An arginine on an exposed strand sits at the heart of this site, beside other basic side chains and a short way from an acidic helix end. The target is an acetyltransferase (GNAT) family protein from Micrococcales, and the binder is an 85-residue minibinder.

Target sequence: MTEPSAGPALEIVLDAGSVGADDAVAAMHRAFAEYTAKGQMSGALLETAESLREEIAAGERIALVRLDGEAVAVAKHHPASDGTLYFGRLGVVPEARGRGIAAALVRALRAGAHAEGLAGLSCLVRAEEDGNIAVYERLGMRVTGRGERVSRTGATLAVVEMRDA

Starting binder sequence: MSFEAKVERLRREGYEVEVPPSPYEKEVVVRLDRDLSAVYRIYRDGDVAIFPFYRGNQVVDIRELSPEAAEKARRLARYLVKLFS

That arginine is R149. With target K76 and R89, it faces binder D45 and D47, while the binder's fourth strand pairs with the target's backbone at E148 and V150. Structures and outcomes alike are computed: each verdict comes from a modelled interface, never from an experiment. Every design is built on, and compared with, the best so far, called the incumbent.

Q: What does E25W, in a binder loop, do?

A: It is predicted to diminish binding greatly. The glutamate hydrogen-bonds to target H78 and rests against A80. With tryptophan, the binder cannot be placed reliably, so the lost bond and added bulk are only possible causes. The starting design remains the incumbent.

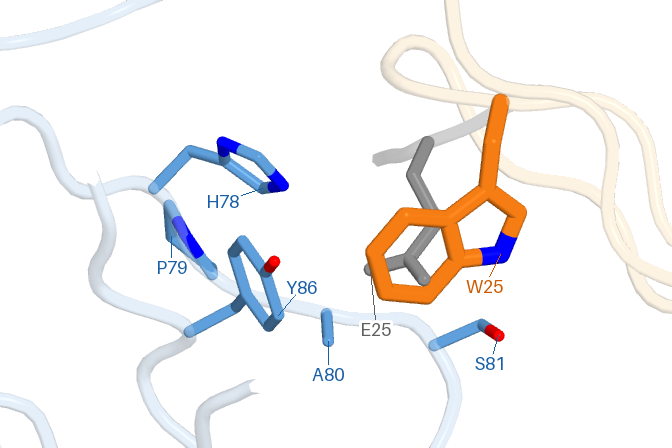
E25W near target H78, A80 and S81, with the old side chain gray, the new one orange and target residues blue. These views use one predicted model apiece and draw its polar contacts as dashes; the text goes by what most predictions agree on, which may be fewer bonds.

Q: How does the loop replacement D45I fare?

A: This is a poorer predicted binder, and it is dropped. Aspartate forms salt bridges with target K76, R89 and R149, which isoleucine merely grazes. A hydrocarbon side chain probably leaves this concentrated positive charge without a suitable partner.

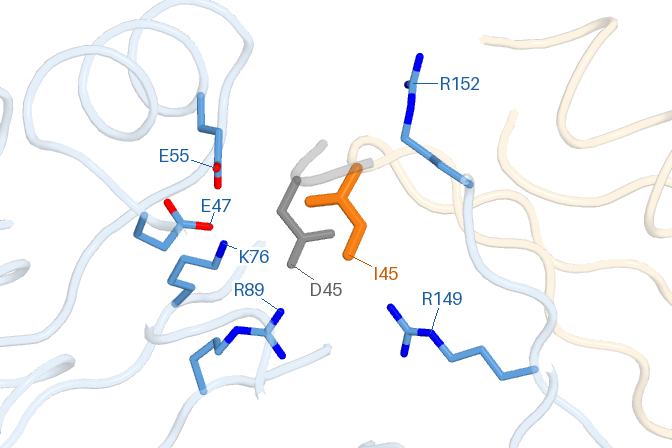
D45I among target K76, R89, R149 and R152.

Q: What about R44F, next door in the same loop?

A: R44F is predicted to boost binding greatly, and the design becomes the incumbent. Arginine lies against target E55, A58, G59 and E60, with a salt bridge to E60 and a hydrogen bond to the A58 backbone. Phenylalanine gives up those polar bonds but covers the same residues and reaches H78. Despite its acidity, this patch seems to reward nonpolar coverage over charge pairing. Binder D45 also gains a salt bridge to target R152.

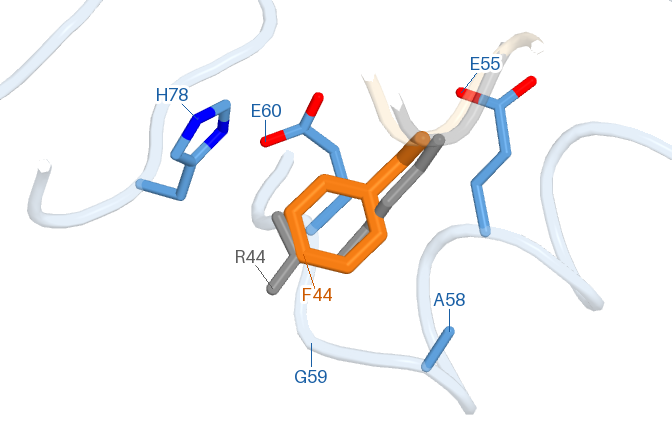
R44F beside target E55, A58, G59, E60 and H78.

Q: What follows from D47P in the fourth strand?

A: The result is a much poorer predicted binder, so D47 stays. The aspartate pairs with target R89, R149 and R152 and hydrogen-bonds to the R152 backbone. The proline design yields no trustworthy arrangement of the complex; losing the charge and distorting the strand are both plausible reasons.

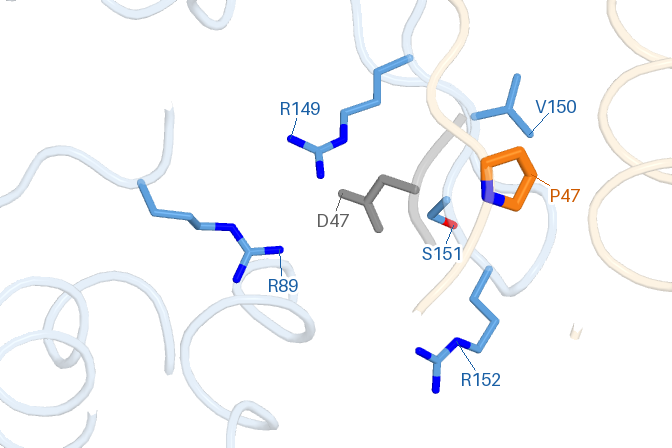
D47P with target R89, R149 and R152.

Q: How do the loop replacements Y24F/R63W work together?

A: They are predicted to diminish binding, and neither is kept. Binder residue 24 holds on to target P79 but loses A80. Tryptophan at 63 still touches target R146 and removes a close approach of positive charges, while binder D61 gains a salt bridge to R146. These mostly favorable-looking contacts do not explain the result.

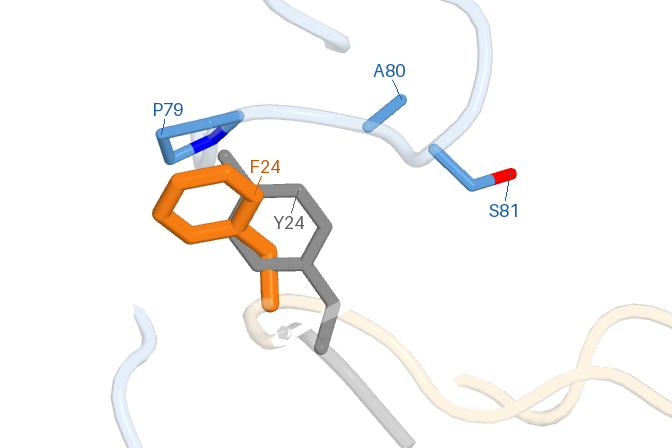
Y24F next to target P79, A80 and S81.

Q: And R41F/I62M, in the third strand and a loop?

A: Together they make a far poorer predicted binder, leaving the incumbent in place. Binder R41 forms a salt bridge with target E161, whereas phenylalanine only brushes S81. Methionine at 62 keeps target E148 but loses G147. Either loss could matter, and this design cannot separate them.

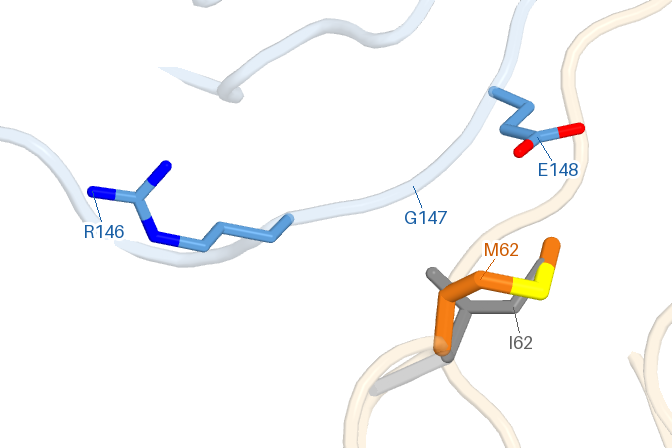
I62M against target R146, G147 and E148.

Q: What is the effect of F44P?

A: It is predicted to diminish binding, and F44 is retained. Proline still meets target E60 and H78 but no longer covers E55, A58 or G59. Its small ring probably cannot span the patch, and it may also constrain the loop: neighboring binder D45 loses its salt bridge to target R152.

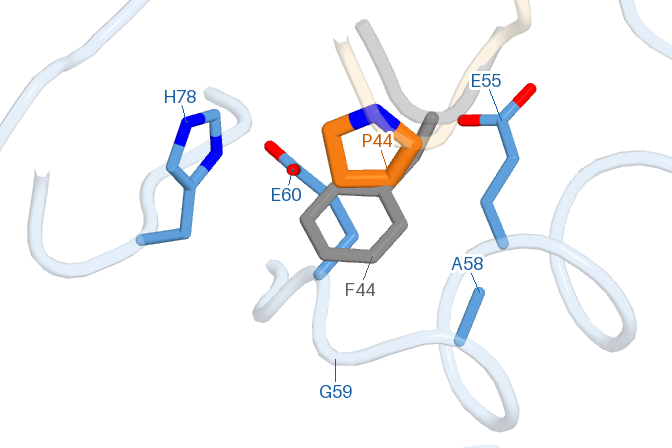
F44P with target E55, A58, G59, E60 and H78.

Q: How does R41K/F44M compare?

A: Predicted binding is about the same, so the incumbent stands. Methionine covers the same target residues as phenylalanine, suggesting that position 44 needs nonpolar reach more than an aromatic ring. Lysine at 41 only skims target E161, with no evident net cost from the missing salt bridge.

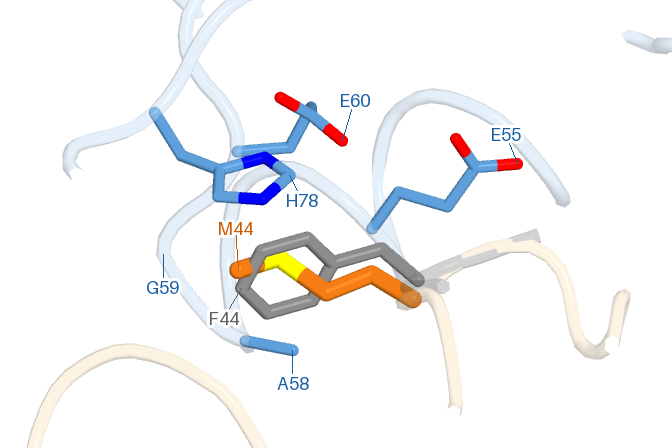
F44M facing target E55, A58, E60 and H78.

Q: What comes of F51S/I62V, in the fourth strand and a loop?

A: A poorer predicted binder results and is set aside. Binder F51 lies across target G145, R146, G147 and E161, where the glycines leave backbone open to a large side chain. Serine hardly reaches this surface. Valine at 62 keeps target G147 and E148 and adds R146, so lost coverage at 51 is the likelier cause, though it is not isolated.

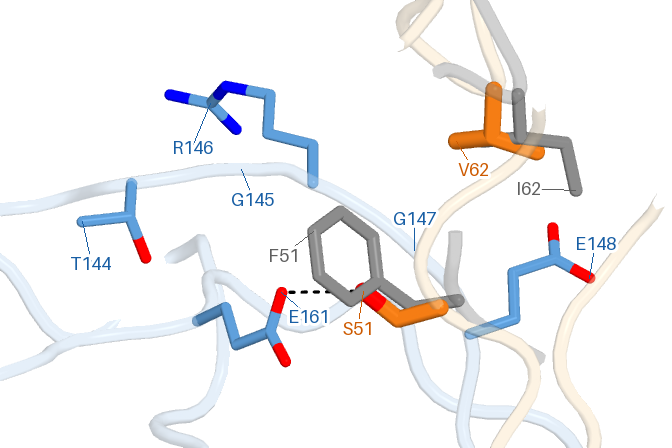
F51S/I62V along target G145, R146, G147, E148 and E161.

Q: What happens with D47W/F51N, both in the fourth strand?

A: The pair is predicted to diminish binding sharply and is discarded. Tryptophan lies against target R149, V150, S151 and L157 but forfeits the aspartate's salt bridges. Asparagine at 51 trades broad coverage for a hydrogen bond to target E161. Binder D45 also loses its bridge to target K76. The new contacts apparently cannot repay the combined losses.

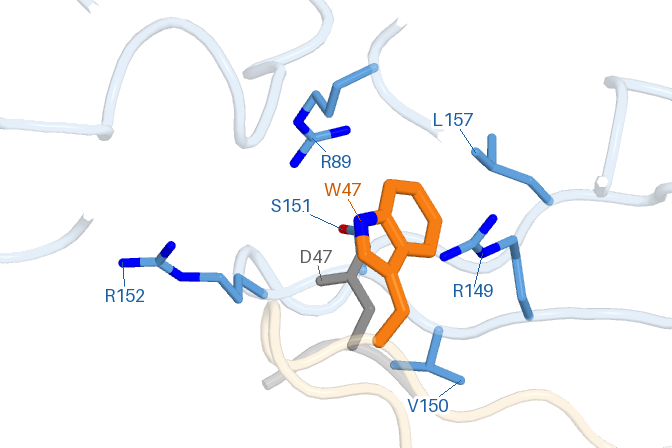
D47W near target R89, R149, V150, S151 and L157.

Q: Where does the loop pair Y24T/D45E lead?

A: It gives a poorer predicted binder, and the incumbent holds. Threonine at 24 touches target H78 and P79 instead of P79 and A80. Glutamate at 45 keeps the bridges to target K76, R89 and R149, but loses its bonds to R152 and approaches the acidic E55 and E60. The longer acid may fit less well, although Y24T could also contribute.

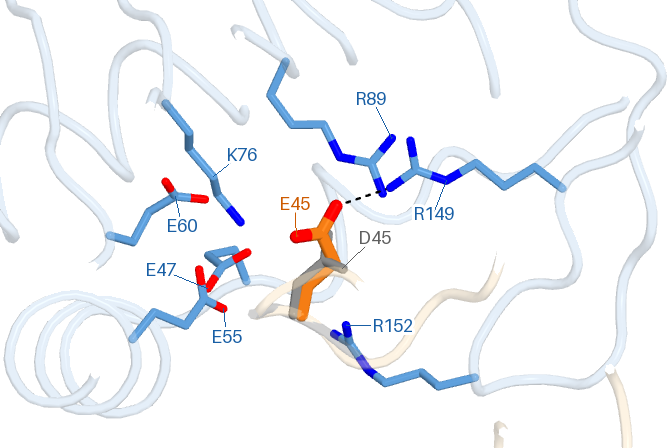
D45E amid target E55, E60, K76, R89, R149 and R152.

Q: What does F44Y bring?

A: It leaves predicted binding essentially unchanged, and phenylalanine stays. Tyrosine covers the same stretch, target E55, A58, G59, E60 and H78, and its hydroxyl adds no new bond across the interface. As with methionine, a large, mostly nonpolar side chain seems sufficient.

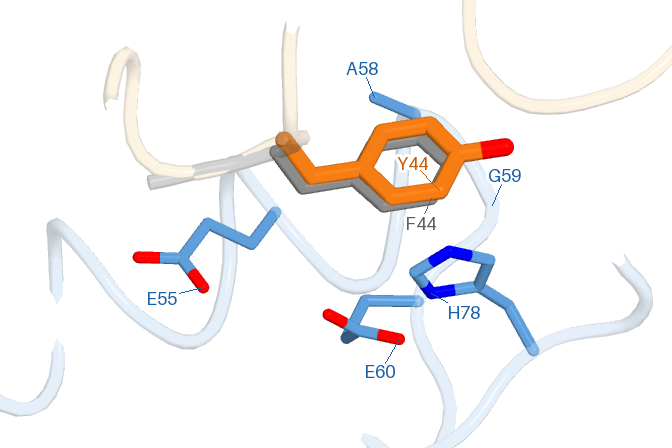
F44Y beside target E55, A58, G59, E60 and H78.

Q: How does Y43F/F51M, in the third and fourth strands, turn out?

A: This is a better predicted binder and becomes the incumbent, carrying R44F with it. Phenylalanine at 43 meets target Y86, L124 and R149, just as tyrosine does. Methionine at 51 likewise retains target G145, R146, G147 and E161, and binder E25 regains contact with target A80. Such similar contacts hardly explain the gain. Shedding a hydroxyl or adding flexibility may refine the fit, but neither replacement can be credited alone.

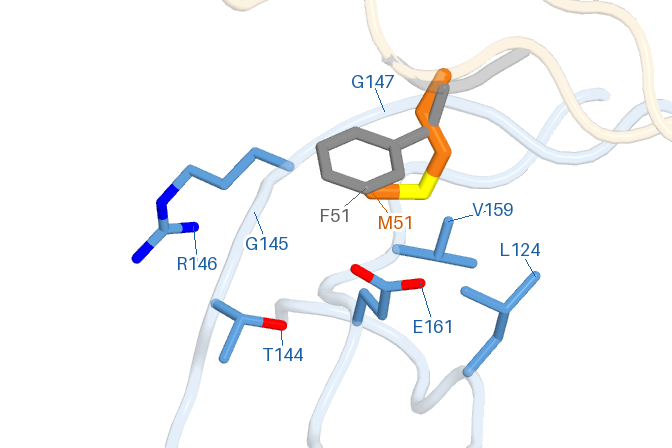
F51M across target G145, R146, G147 and E161.

Q: What does the charge reversal D47R do?

A: It is predicted to diminish binding and is not adopted. Arginine still touches target R149, but now places positive charge beside R89 and R149, where aspartate forms salt bridges. Binder D45 loses its own bridges to those arginines, suggesting that the disturbance spreads through the charged cluster.

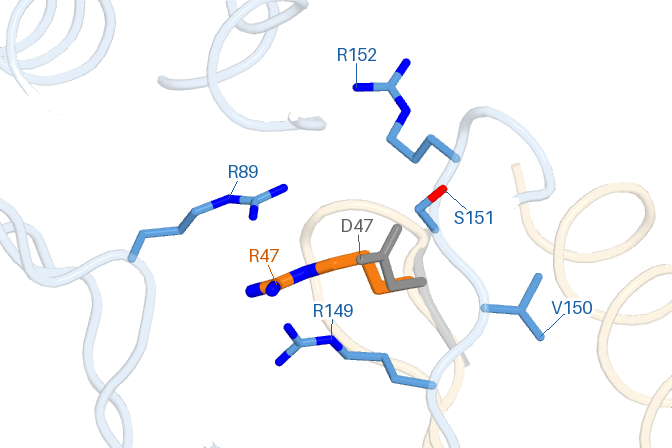
D47R facing target R89, R149 and R152.

Q: And D47E, at the same position?

A: Predicted binding holds roughly level, so D47 remains. Glutamate preserves the salt bridges to target R89 and R149, although binder residues 45 and 47 lose their bonds to target R152. Taken with the other replacements here, this points to negative charge as the main requirement.

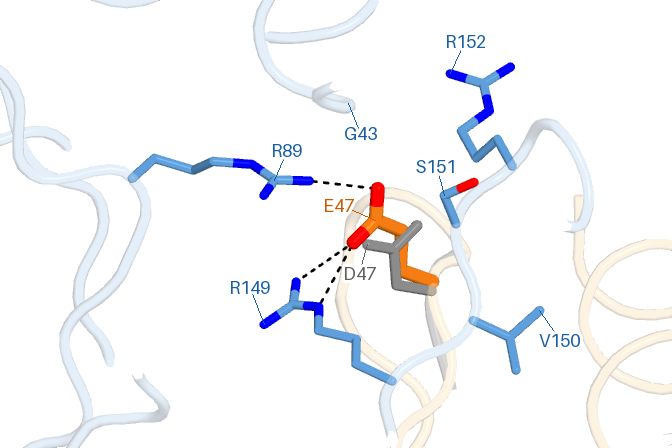
D47E with target R89, R149, S151 and R152.

Q: What results from the strand replacements R41K/A49S?

A: They make little difference to predicted binding and are not carried forward. In this incumbent, binder R41 only grazes target Y86; lysine instead hydrogen-bonds to H78. Serine at 49, like alanine, makes faint contact with target L124, E148 and R149. Both conservative changes appear tolerated.

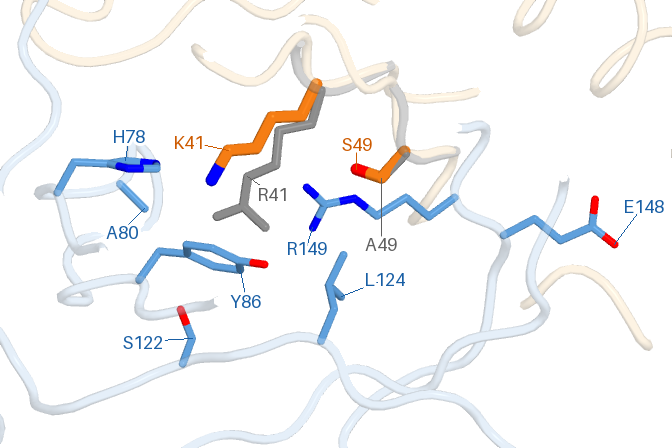
R41K/A49S near target H78, Y86, L124, E148 and R149.

Q: How about A49H/R63E, in the fourth strand and a loop?

A: This design is a much poorer predicted binder and is rejected. Histidine presses against target L124 but loses alanine's light contacts with E148 and R149. Glutamate at 63 touches target R146 without forming a salt bridge. Histidine may crowd the paired strands, but the contacts do not settle which replacement is responsible.

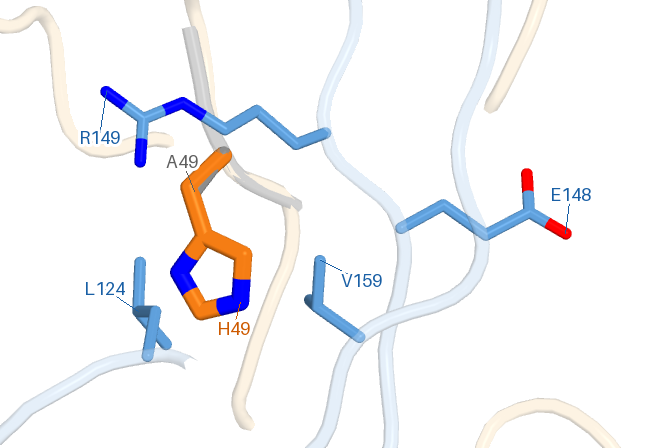
A49H beside target L124, E148, R149 and V159.

Q: What does A77G, in the binder's second helix, do?

A: Predicted binding scarcely moves, and alanine is kept. Glycine gives up most of the contact with target V150, while binder I50 now meets V150 and binder V81 reaches target S151. These neighbors may compensate for the missing methyl group.

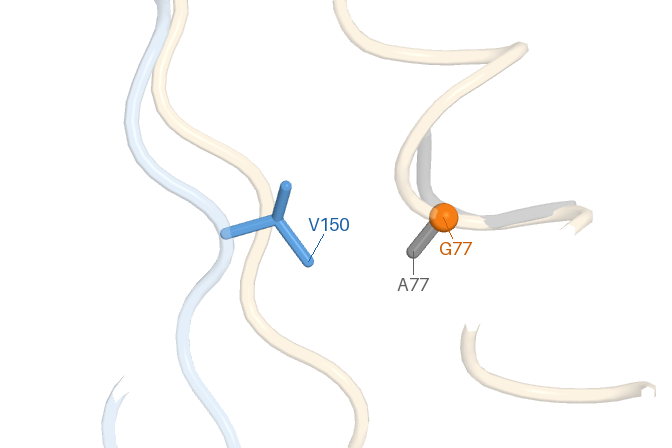
A77G opposite target V150.

The best design overall carries Y43F/R44F/F51M. It is a far better predicted binder than the starting design, and its interface is modelled with confidence.

Final binder sequence: MSFEAKVERLRREGYEVEVPPSPYEKEVVVRLDRDLSAVYRIFFDGDVAIMPFYRGNQVVDIRELSPEAAEKARRLARYLVKLFS

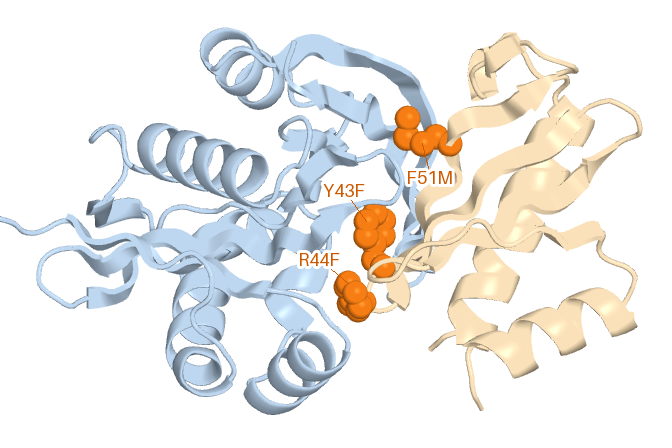
The whole final complex, with the target pale blue, the binder pale orange and the Y43F/R44F/F51M side chains as orange spheres.

For this target, the predictions favor an acidic center flanked by nonpolar side chains. Binder D45 and D47 meet the basic cluster of target K76, R89, R149 and R152. Either acid serves at 47, while aspartate is the safer choice at 45. Position 44 favors a large, mostly nonpolar side chain (phenylalanine, tyrosine or methionine) spanning the target's helix end and H78. Phenylalanine at 43 and methionine at 51 are favored as a pair, the former against target Y86 and L124, the latter over G145 to G147.

The favored design also keeps the backbone pairing of binder V48 and I50 with target V150 and E148, the hydrogen bond from binder E25 to target H78, and a small residue at 49. The predictions argue against removing the negative charge at 45 or 47, proline at 44 or 47, and tryptophan at 25. Less certainly, because they appear only alongside other replacements, small polar residues at 51, histidine at 49 and phenylalanine at 41 are also best avoided.